Researcher: The target is a tetratricopeptide repeat protein from Nocardiopsaceae.

Target sequence: MTEQHSEDCEAPRIPRPAATPEALPKAVSRITPSRLKEFDRRLVEACTEALELQRLSPLHLFCFSWAHFIEIERHPATARRLAELENMVGTGHPDTRSAVQEISRILRETDAALGR

Starting binder: DEDIEEMEELLEELYDELEDEGLDTVEEFKKAFTKFFNKFVPVLRKRYKKEGVSEEKAEKIIEFLKKAFKKLMKKGKLSFVDAMRFLRGLVLLQ

Modeller: All structures and binding outcomes discussed here are computed predictions, not measurements.

Researcher: What does the first step, Glu19→Asp + Leu23→Gln in the binder, do?

Modeller: It is predicted to bind about as well, so the starting design remains the template, the best so far. Glu19 rests against target Gln101, while the shorter Asp hydrogen-bonds to it and makes a backbone hydrogen bond with target Arg97. Binder position 23 has no lasting contact either way.

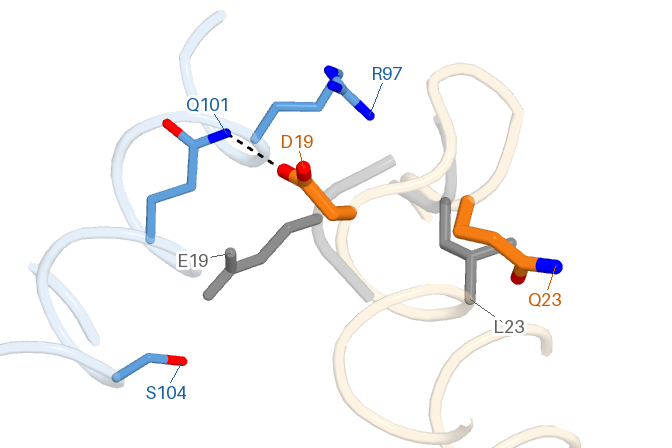
Glu19→Asp + Leu23→Gln, with old side chains gray, new ones orange, and target Arg97, Gln101 and Ser104 blue. Here and below, any dashes link polar atoms that lie close in one sampled model; a bond that most other predictions lack is treated as absent in the text.

Researcher: And Arg85→Leu, in the binder's fourth helix?

Modeller: That is predicted to bind far worse. Arginine lies against target Ser65, His68 and Phe69 and hydrogen-bonds to the histidine, whereas leucine only touches His68. The site probably suits a long side chain with a polar tip.

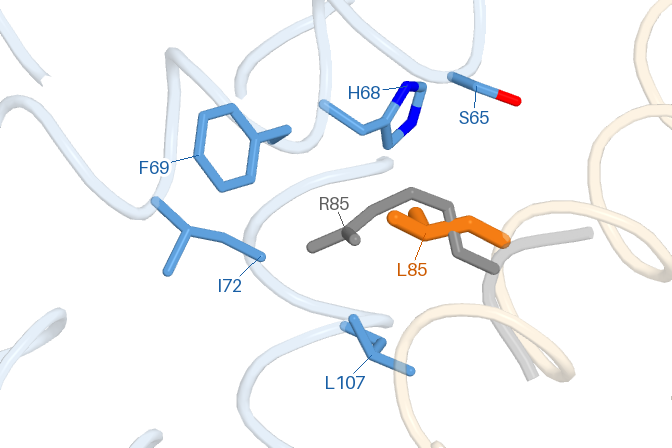
Arg85→Leu beside target Ser65, His68 and Phe69.

Researcher: How about Arg85→Phe + Leu92→Trp + Leu93→Gln?

Modeller: Predicted binding is far worse. Phe85 reaches target His68, Phe69 and Leu107 but cannot supply arginine's hydrogen bond. Trp92 keeps target Phe64 and trades Asp111 for Arg116, while Gln93 loses target His60 and Phe64. Any of the three could contribute.

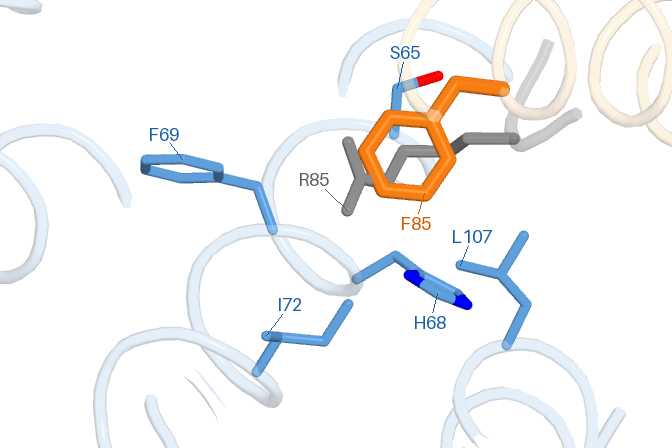
Arg85→Phe beside target His68, Phe69 and Leu107.

Researcher: What comes of Glu12→Asp + Glu51→Met + Leu93→Met?

Modeller: It is predicted to bind much the same, and the template stays. Met93 preserves leucine's contacts with target His60, Leu61 and Phe64 and adds Arg116. Met51 replaces a salt bridge to target Arg55 with packing and a backbone hydrogen bond. Binder position 12 has little contact to lose.

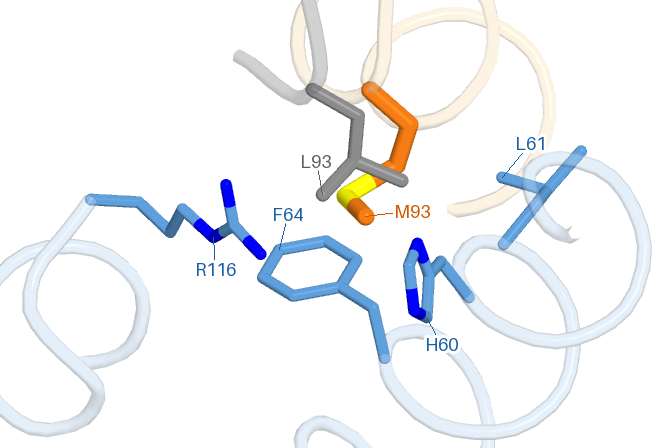
Leu93→Met among target His60, Leu61, Phe64 and Arg116.

Researcher: What about Ile61→Glu, in the third helix?

Modeller: This is predicted to bind better and becomes the template. Isoleucine leans on target Leu53; glutamate instead lies along target Arg55 and forms a salt bridge with it, while binder Phe64 takes over the Leu53 contact. That arrangement seems to outweigh the salt bridges lost to target Glu45 and Glu52.

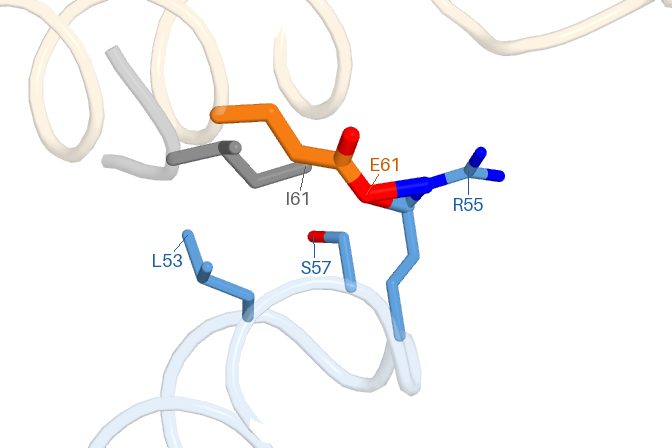
Ile61→Glu near target Leu53, Arg55 and Ser57.

Researcher: And Glu19→Leu + Arg85→His + Leu92→Met?

Modeller: The combination is predicted to bind far worse than the new template. His85 touches target Ser65 and His68 but loses Phe69 and the hydrogen bond. Leu19 gives up a hydrogen bond to target Ser104, and Met92 loses target Arg116. Given the earlier leucine result, position 85 is a likely contributor.

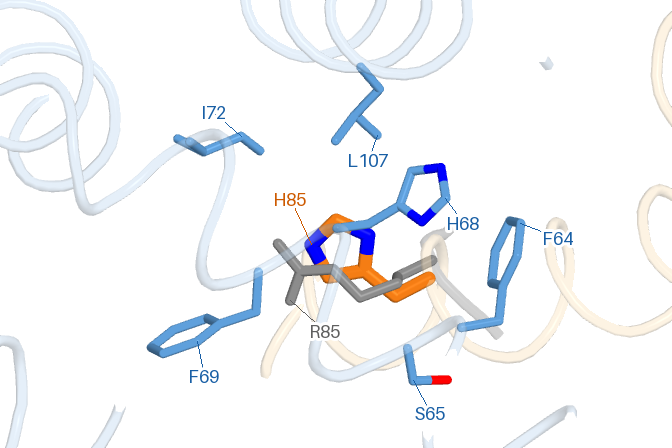
Arg85→His beside target Ser65, His68 and Phe69.

Researcher: How does Phe80→Ile + Arg88→Met fare?

Modeller: It is predicted to bind better, and both mutations are carried forward. In the fourth helix, Arg88 pairs with target Asp111 but also sits near the positive target Arg108. Methionine removes that like-charge pairing and nestles against target Phe64, His68, Leu107 and Asp111. Ile80 keeps target Val89 but loses Glu86, Val100 and Ile103. Relief of repulsion is plausible, though neither mutation is tested alone.

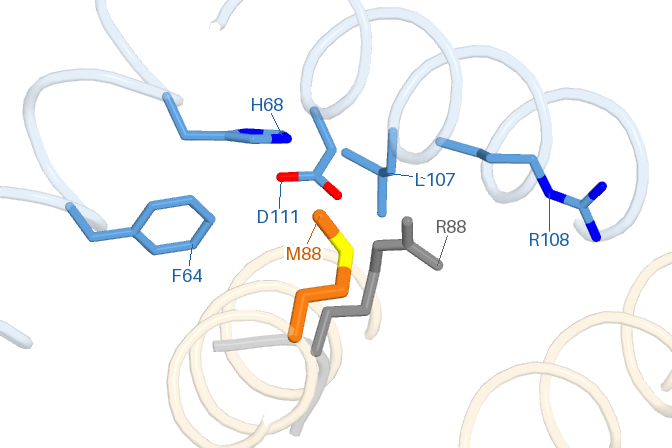
Arg88→Met among target Phe64, His68, Leu107, Arg108 and Asp111.

Researcher: What happens with Gly22→Asp + Arg85→Gln + Leu90→Tyr?

Modeller: Far worse binding is predicted. Gln85 still hydrogen-bonds to target His68 but loses Phe69, suggesting that the bond alone is insufficient. The drop comes despite a salt bridge from Asp22 to target Arg97 and with Tyr90 still on target Leu61, although either mutation could carry its own cost.

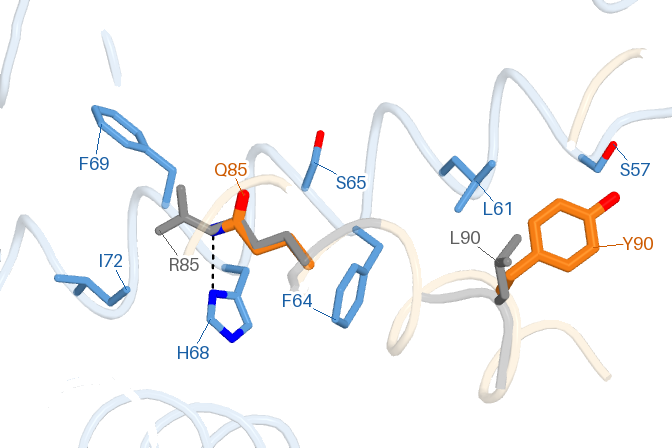
Arg85→Gln + Leu90→Tyr with target Leu61, His68 and Phe69.

Researcher: And Phe64→Tyr + Lys67→Arg + Gln94→Pro?

Modeller: These are predicted to bind better together, and all enter the template. In the third helix, Arg67 forms a salt bridge with target Glu49, where lysine has no stable partner. Tyr64 keeps the ring's contacts with target Glu49, Leu53 and Pro58, and the binder's last residue stays free of the target. The salt bridge may explain the gain, but it is not isolated.

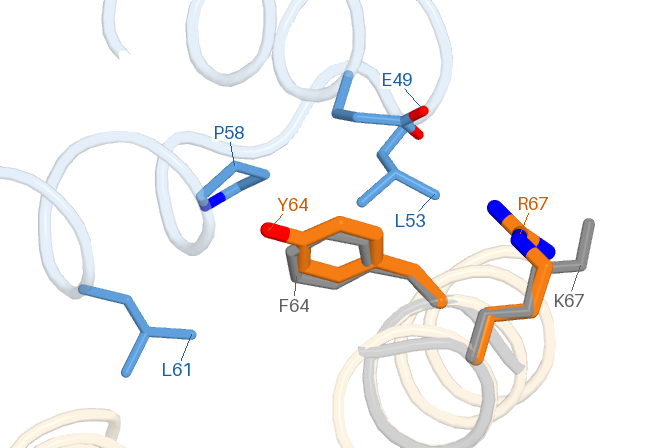
Phe64→Tyr + Lys67→Arg against target Glu49, Leu53 and Pro58.

Researcher: What does Leu11→Asp do in the first helix?

Modeller: It is predicted to bind worse. Leucine only grazes target Arg116 and aspartate has no lasting contact, so direct interactions explain little. Binder Leu18 and Glu19 both lose interactions with target Ser104, so the charge may disturb how this helix sits.

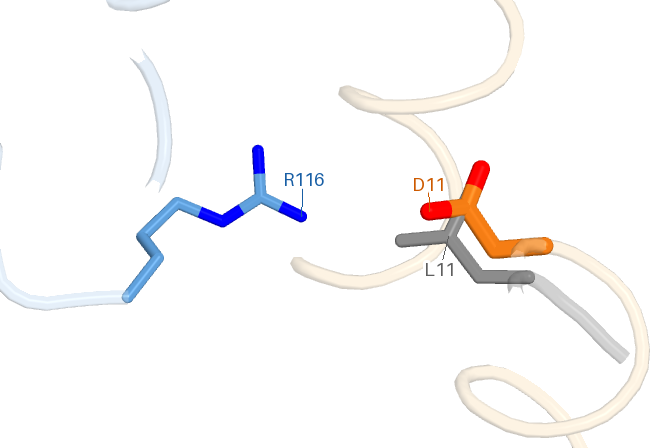
Leu11→Asp near target Arg116.

Researcher: How about Glu12→Asp + Asn38→Glu?

Modeller: Predicted binding is essentially unchanged, so neither is kept. The shorter Asp12 loses the template's salt bridge to target Arg108, which therefore looks dispensable. Binder position 38 does not engage the target with either residue.

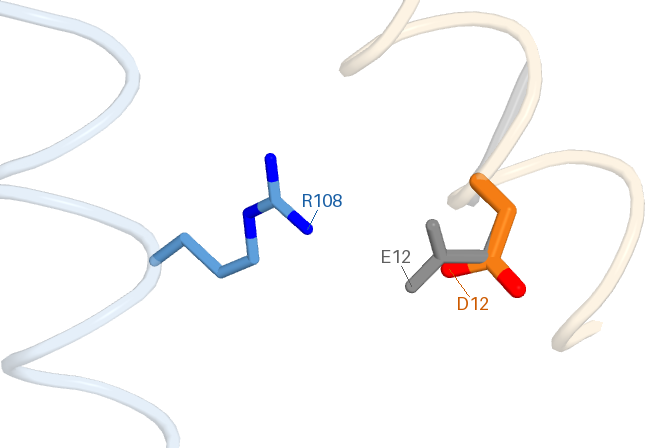
Glu12→Asp near target Arg108.

Researcher: What about Lys60→Arg + Leu65→Phe + Met84→Ala?

Modeller: That design is predicted to bind worse. Arg60 gains a hydrogen bond to the backbone of target Glu52, and Phe65 meets target Ser57 and Leu61. Ala84, however, hardly reaches target Leu107, which methionine covers. Losing that hydrophobic contact may outweigh the additions, or the larger residues may fit poorly.

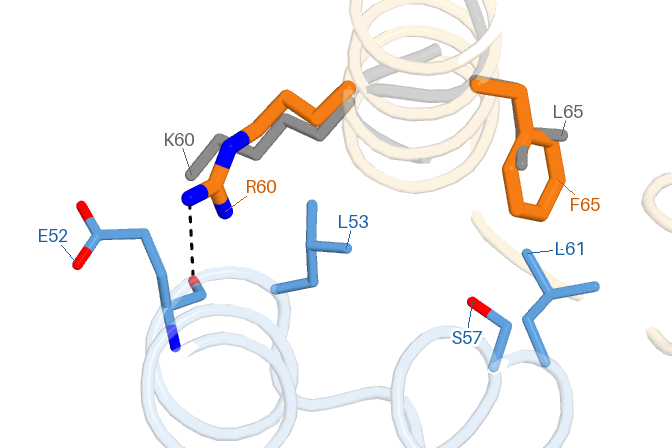
Lys60→Arg + Leu65→Phe with target Glu52, Ser57 and Leu61.

Researcher: And Leu18→Ile + Tyr64→Phe + Gly89→Ala?

Modeller: It is predicted to bind on a par with the template, which stays. Ile18 retains target Val100 and Ser104 and adds Gln101, and Ala89 touches target Phe64. The binder's own Phe64 keeps tyrosine's partners, suggesting that the hydroxyl matters little.

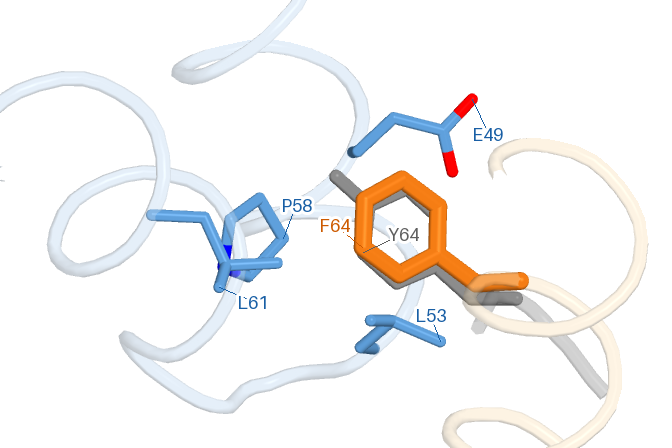
Tyr64→Phe against target Glu49, Leu53, Pro58 and Leu61.

Researcher: What comes of Asp24→Arg + Arg85→Gln + Leu90→Arg?

Modeller: This step is predicted to bind far worse. Reversing the charge at loop position 24 removes its salt bridge to target Arg97 and its contact with Thr96. Gln85 retains only the hydrogen bond to target His68, and Arg90 puts a charge against the hydrophobic target Leu61. Each could be costly.

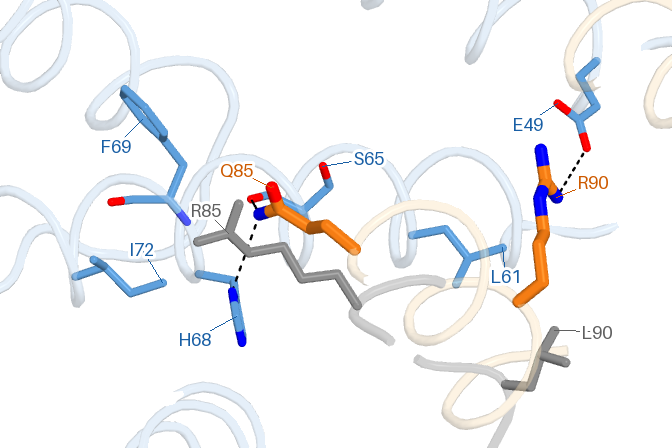
Arg85→Gln + Leu90→Arg with target Leu61, His68 and Phe69.

Researcher: How does Arg85→Asn + Phe86→Trp + Leu92→Phe fare?

Modeller: Binding is predicted to be far worse. Asn85 holds on to target His68 but misses Phe69. Trp86 settles against target Leu61, and Phe92 keeps target Phe64 and Arg116, so the added aromatic bulk apparently cannot make up for the arginine.

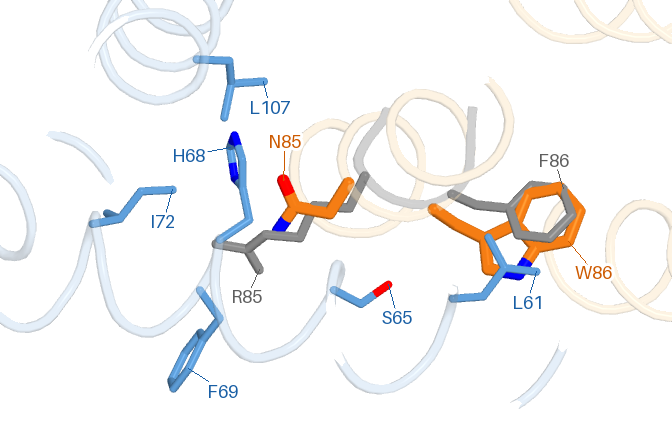
Arg85→Asn + Phe86→Trp with target Leu61, His68 and Phe69.

Researcher: And Ile4→Gln?

Modeller: It is predicted to bind about equally well and is not retained. Neither side chain has a lasting target contact from this spot early in the first helix.

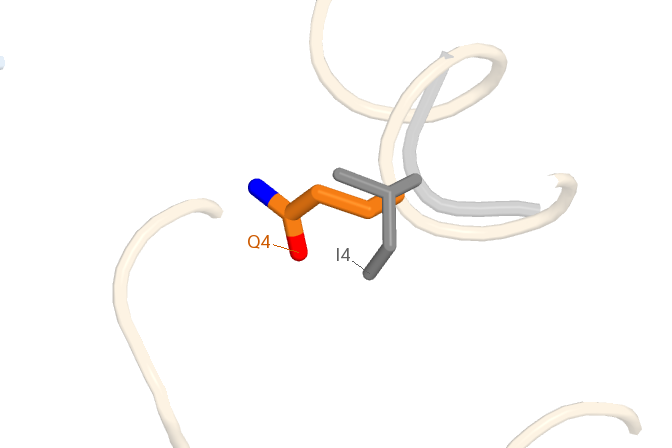
Ile4→Gln, with no target residue close enough to draw.

Researcher: What happens with Glu21→Trp + Val53→Glu + Val91→Tyr?

Modeller: Worse binding is predicted. Trp21 loses a backbone hydrogen bond with target Arg97, Glu53 swaps packing against target Arg55 for a salt bridge, and Tyr91 stays on target Arg116. Binder Phe29, Glu61 and Leu90 also lose contacts, so the cause is hard to place.

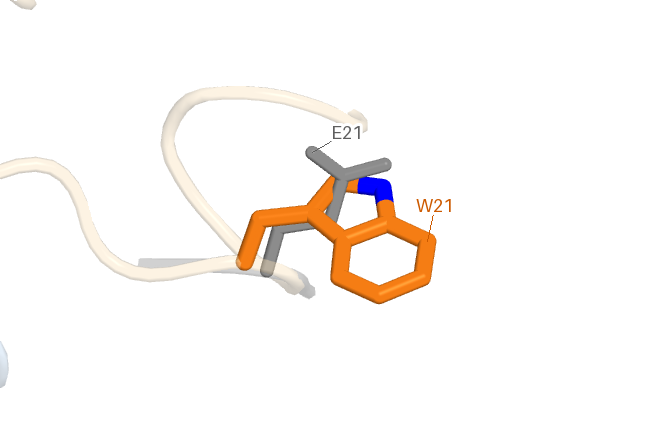
Glu21→Trp, with no target residue close enough to draw.

Researcher: What about Glu19→Phe + Glu21→Arg + Met84→Ile?

Modeller: That set is predicted to bind worse. Phe19 forfeits glutamate's hydrogen bond to target Ser104 and salt bridge to Arg108, and Arg21 disengages from target Arg97. Ile84 still touches target Leu107. Removing acids that face an arginine-rich helix is a plausible cause.

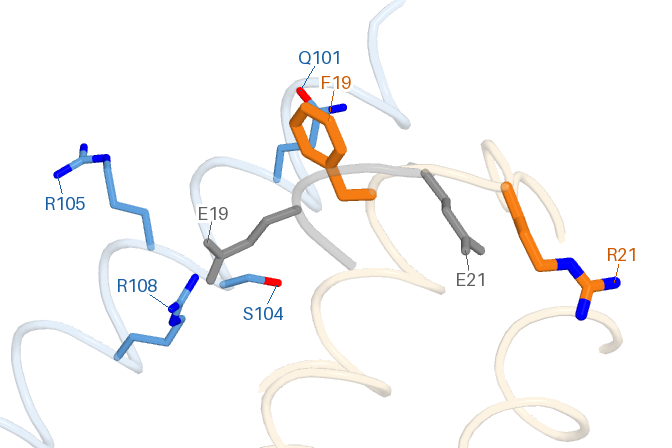
Glu19→Phe + Glu21→Arg near target Gln101, Ser104, Arg105 and Arg108.

Researcher: And Asp24→Thr?

Modeller: It is predicted to bind much like the template, which stands. Threonine keeps the contacts with target Thr96 and Arg97 without the salt bridge, so a negative charge seems optional here.

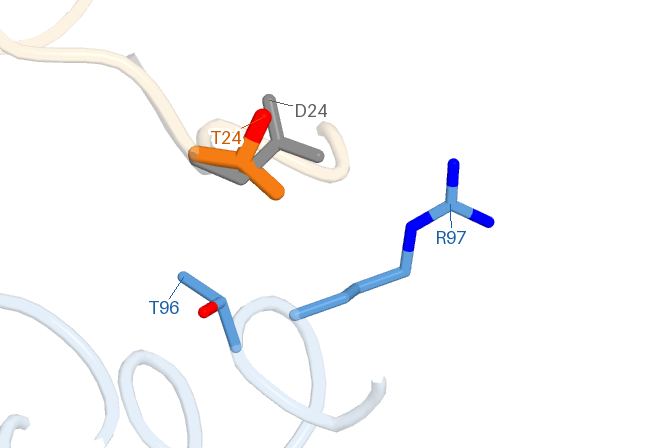
Asp24→Thr beside target Thr96 and Arg97.

Researcher: Which design is best overall?

Modeller: The one carrying Ile61→Glu + Phe64→Tyr + Lys67→Arg + Phe80→Ile + Arg88→Met + Gln94→Pro. It is predicted to bind far better than the start, and its interface is modelled with confidence.

Final binder: DEDIEEMEELLEELYDELEDEGLDTVEEFKKAFTKFFNKFVPVLRKRYKKEGVSEEKAEKEIEYLKRAFKKLMKKGKLSIVDAMRFLMGLVLLP

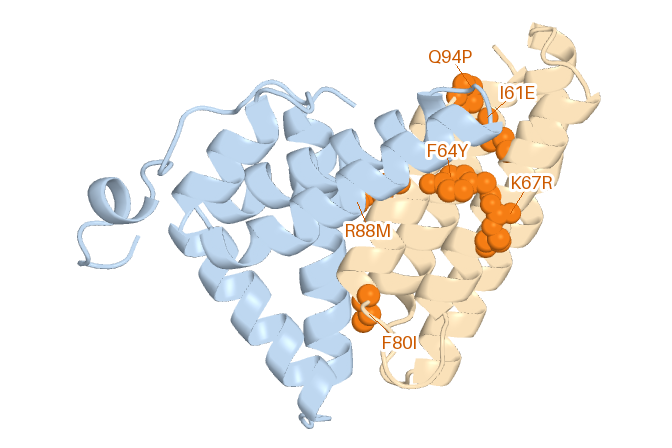
The final complex, with the target pale blue, the binder pale orange and side chains that differ from the start as orange spheres.

Researcher: What does this target want from a binder?

Modeller: The predictions favor a fourth helix built around Arg85, the only residue tried there that both hydrogen-bonds to target His68 and touches Phe69. Every design replacing it is predicted to bind far worse, although only leucine is tested alone. Around it they favor hydrophobic side chains at binder positions 84, 88, 90, 92 and 93, covering target Leu61, Phe64 and Leu107.

On the third helix, they favor Glu61 opposite target Arg55 and, less certainly, Arg67 opposite target Glu49, with either Phe or Tyr at binder position 64. On the first helix, they lean toward keeping Leu11 and acids at positions 19 and 21.

Avoid aspartate at binder position 11. Grouped mutations also caution against shrinking Met84 to alanine or placing a positive charge at binder position 21, 24, 88 or 90. An added contact or salt bridge does not by itself ensure better predicted binding.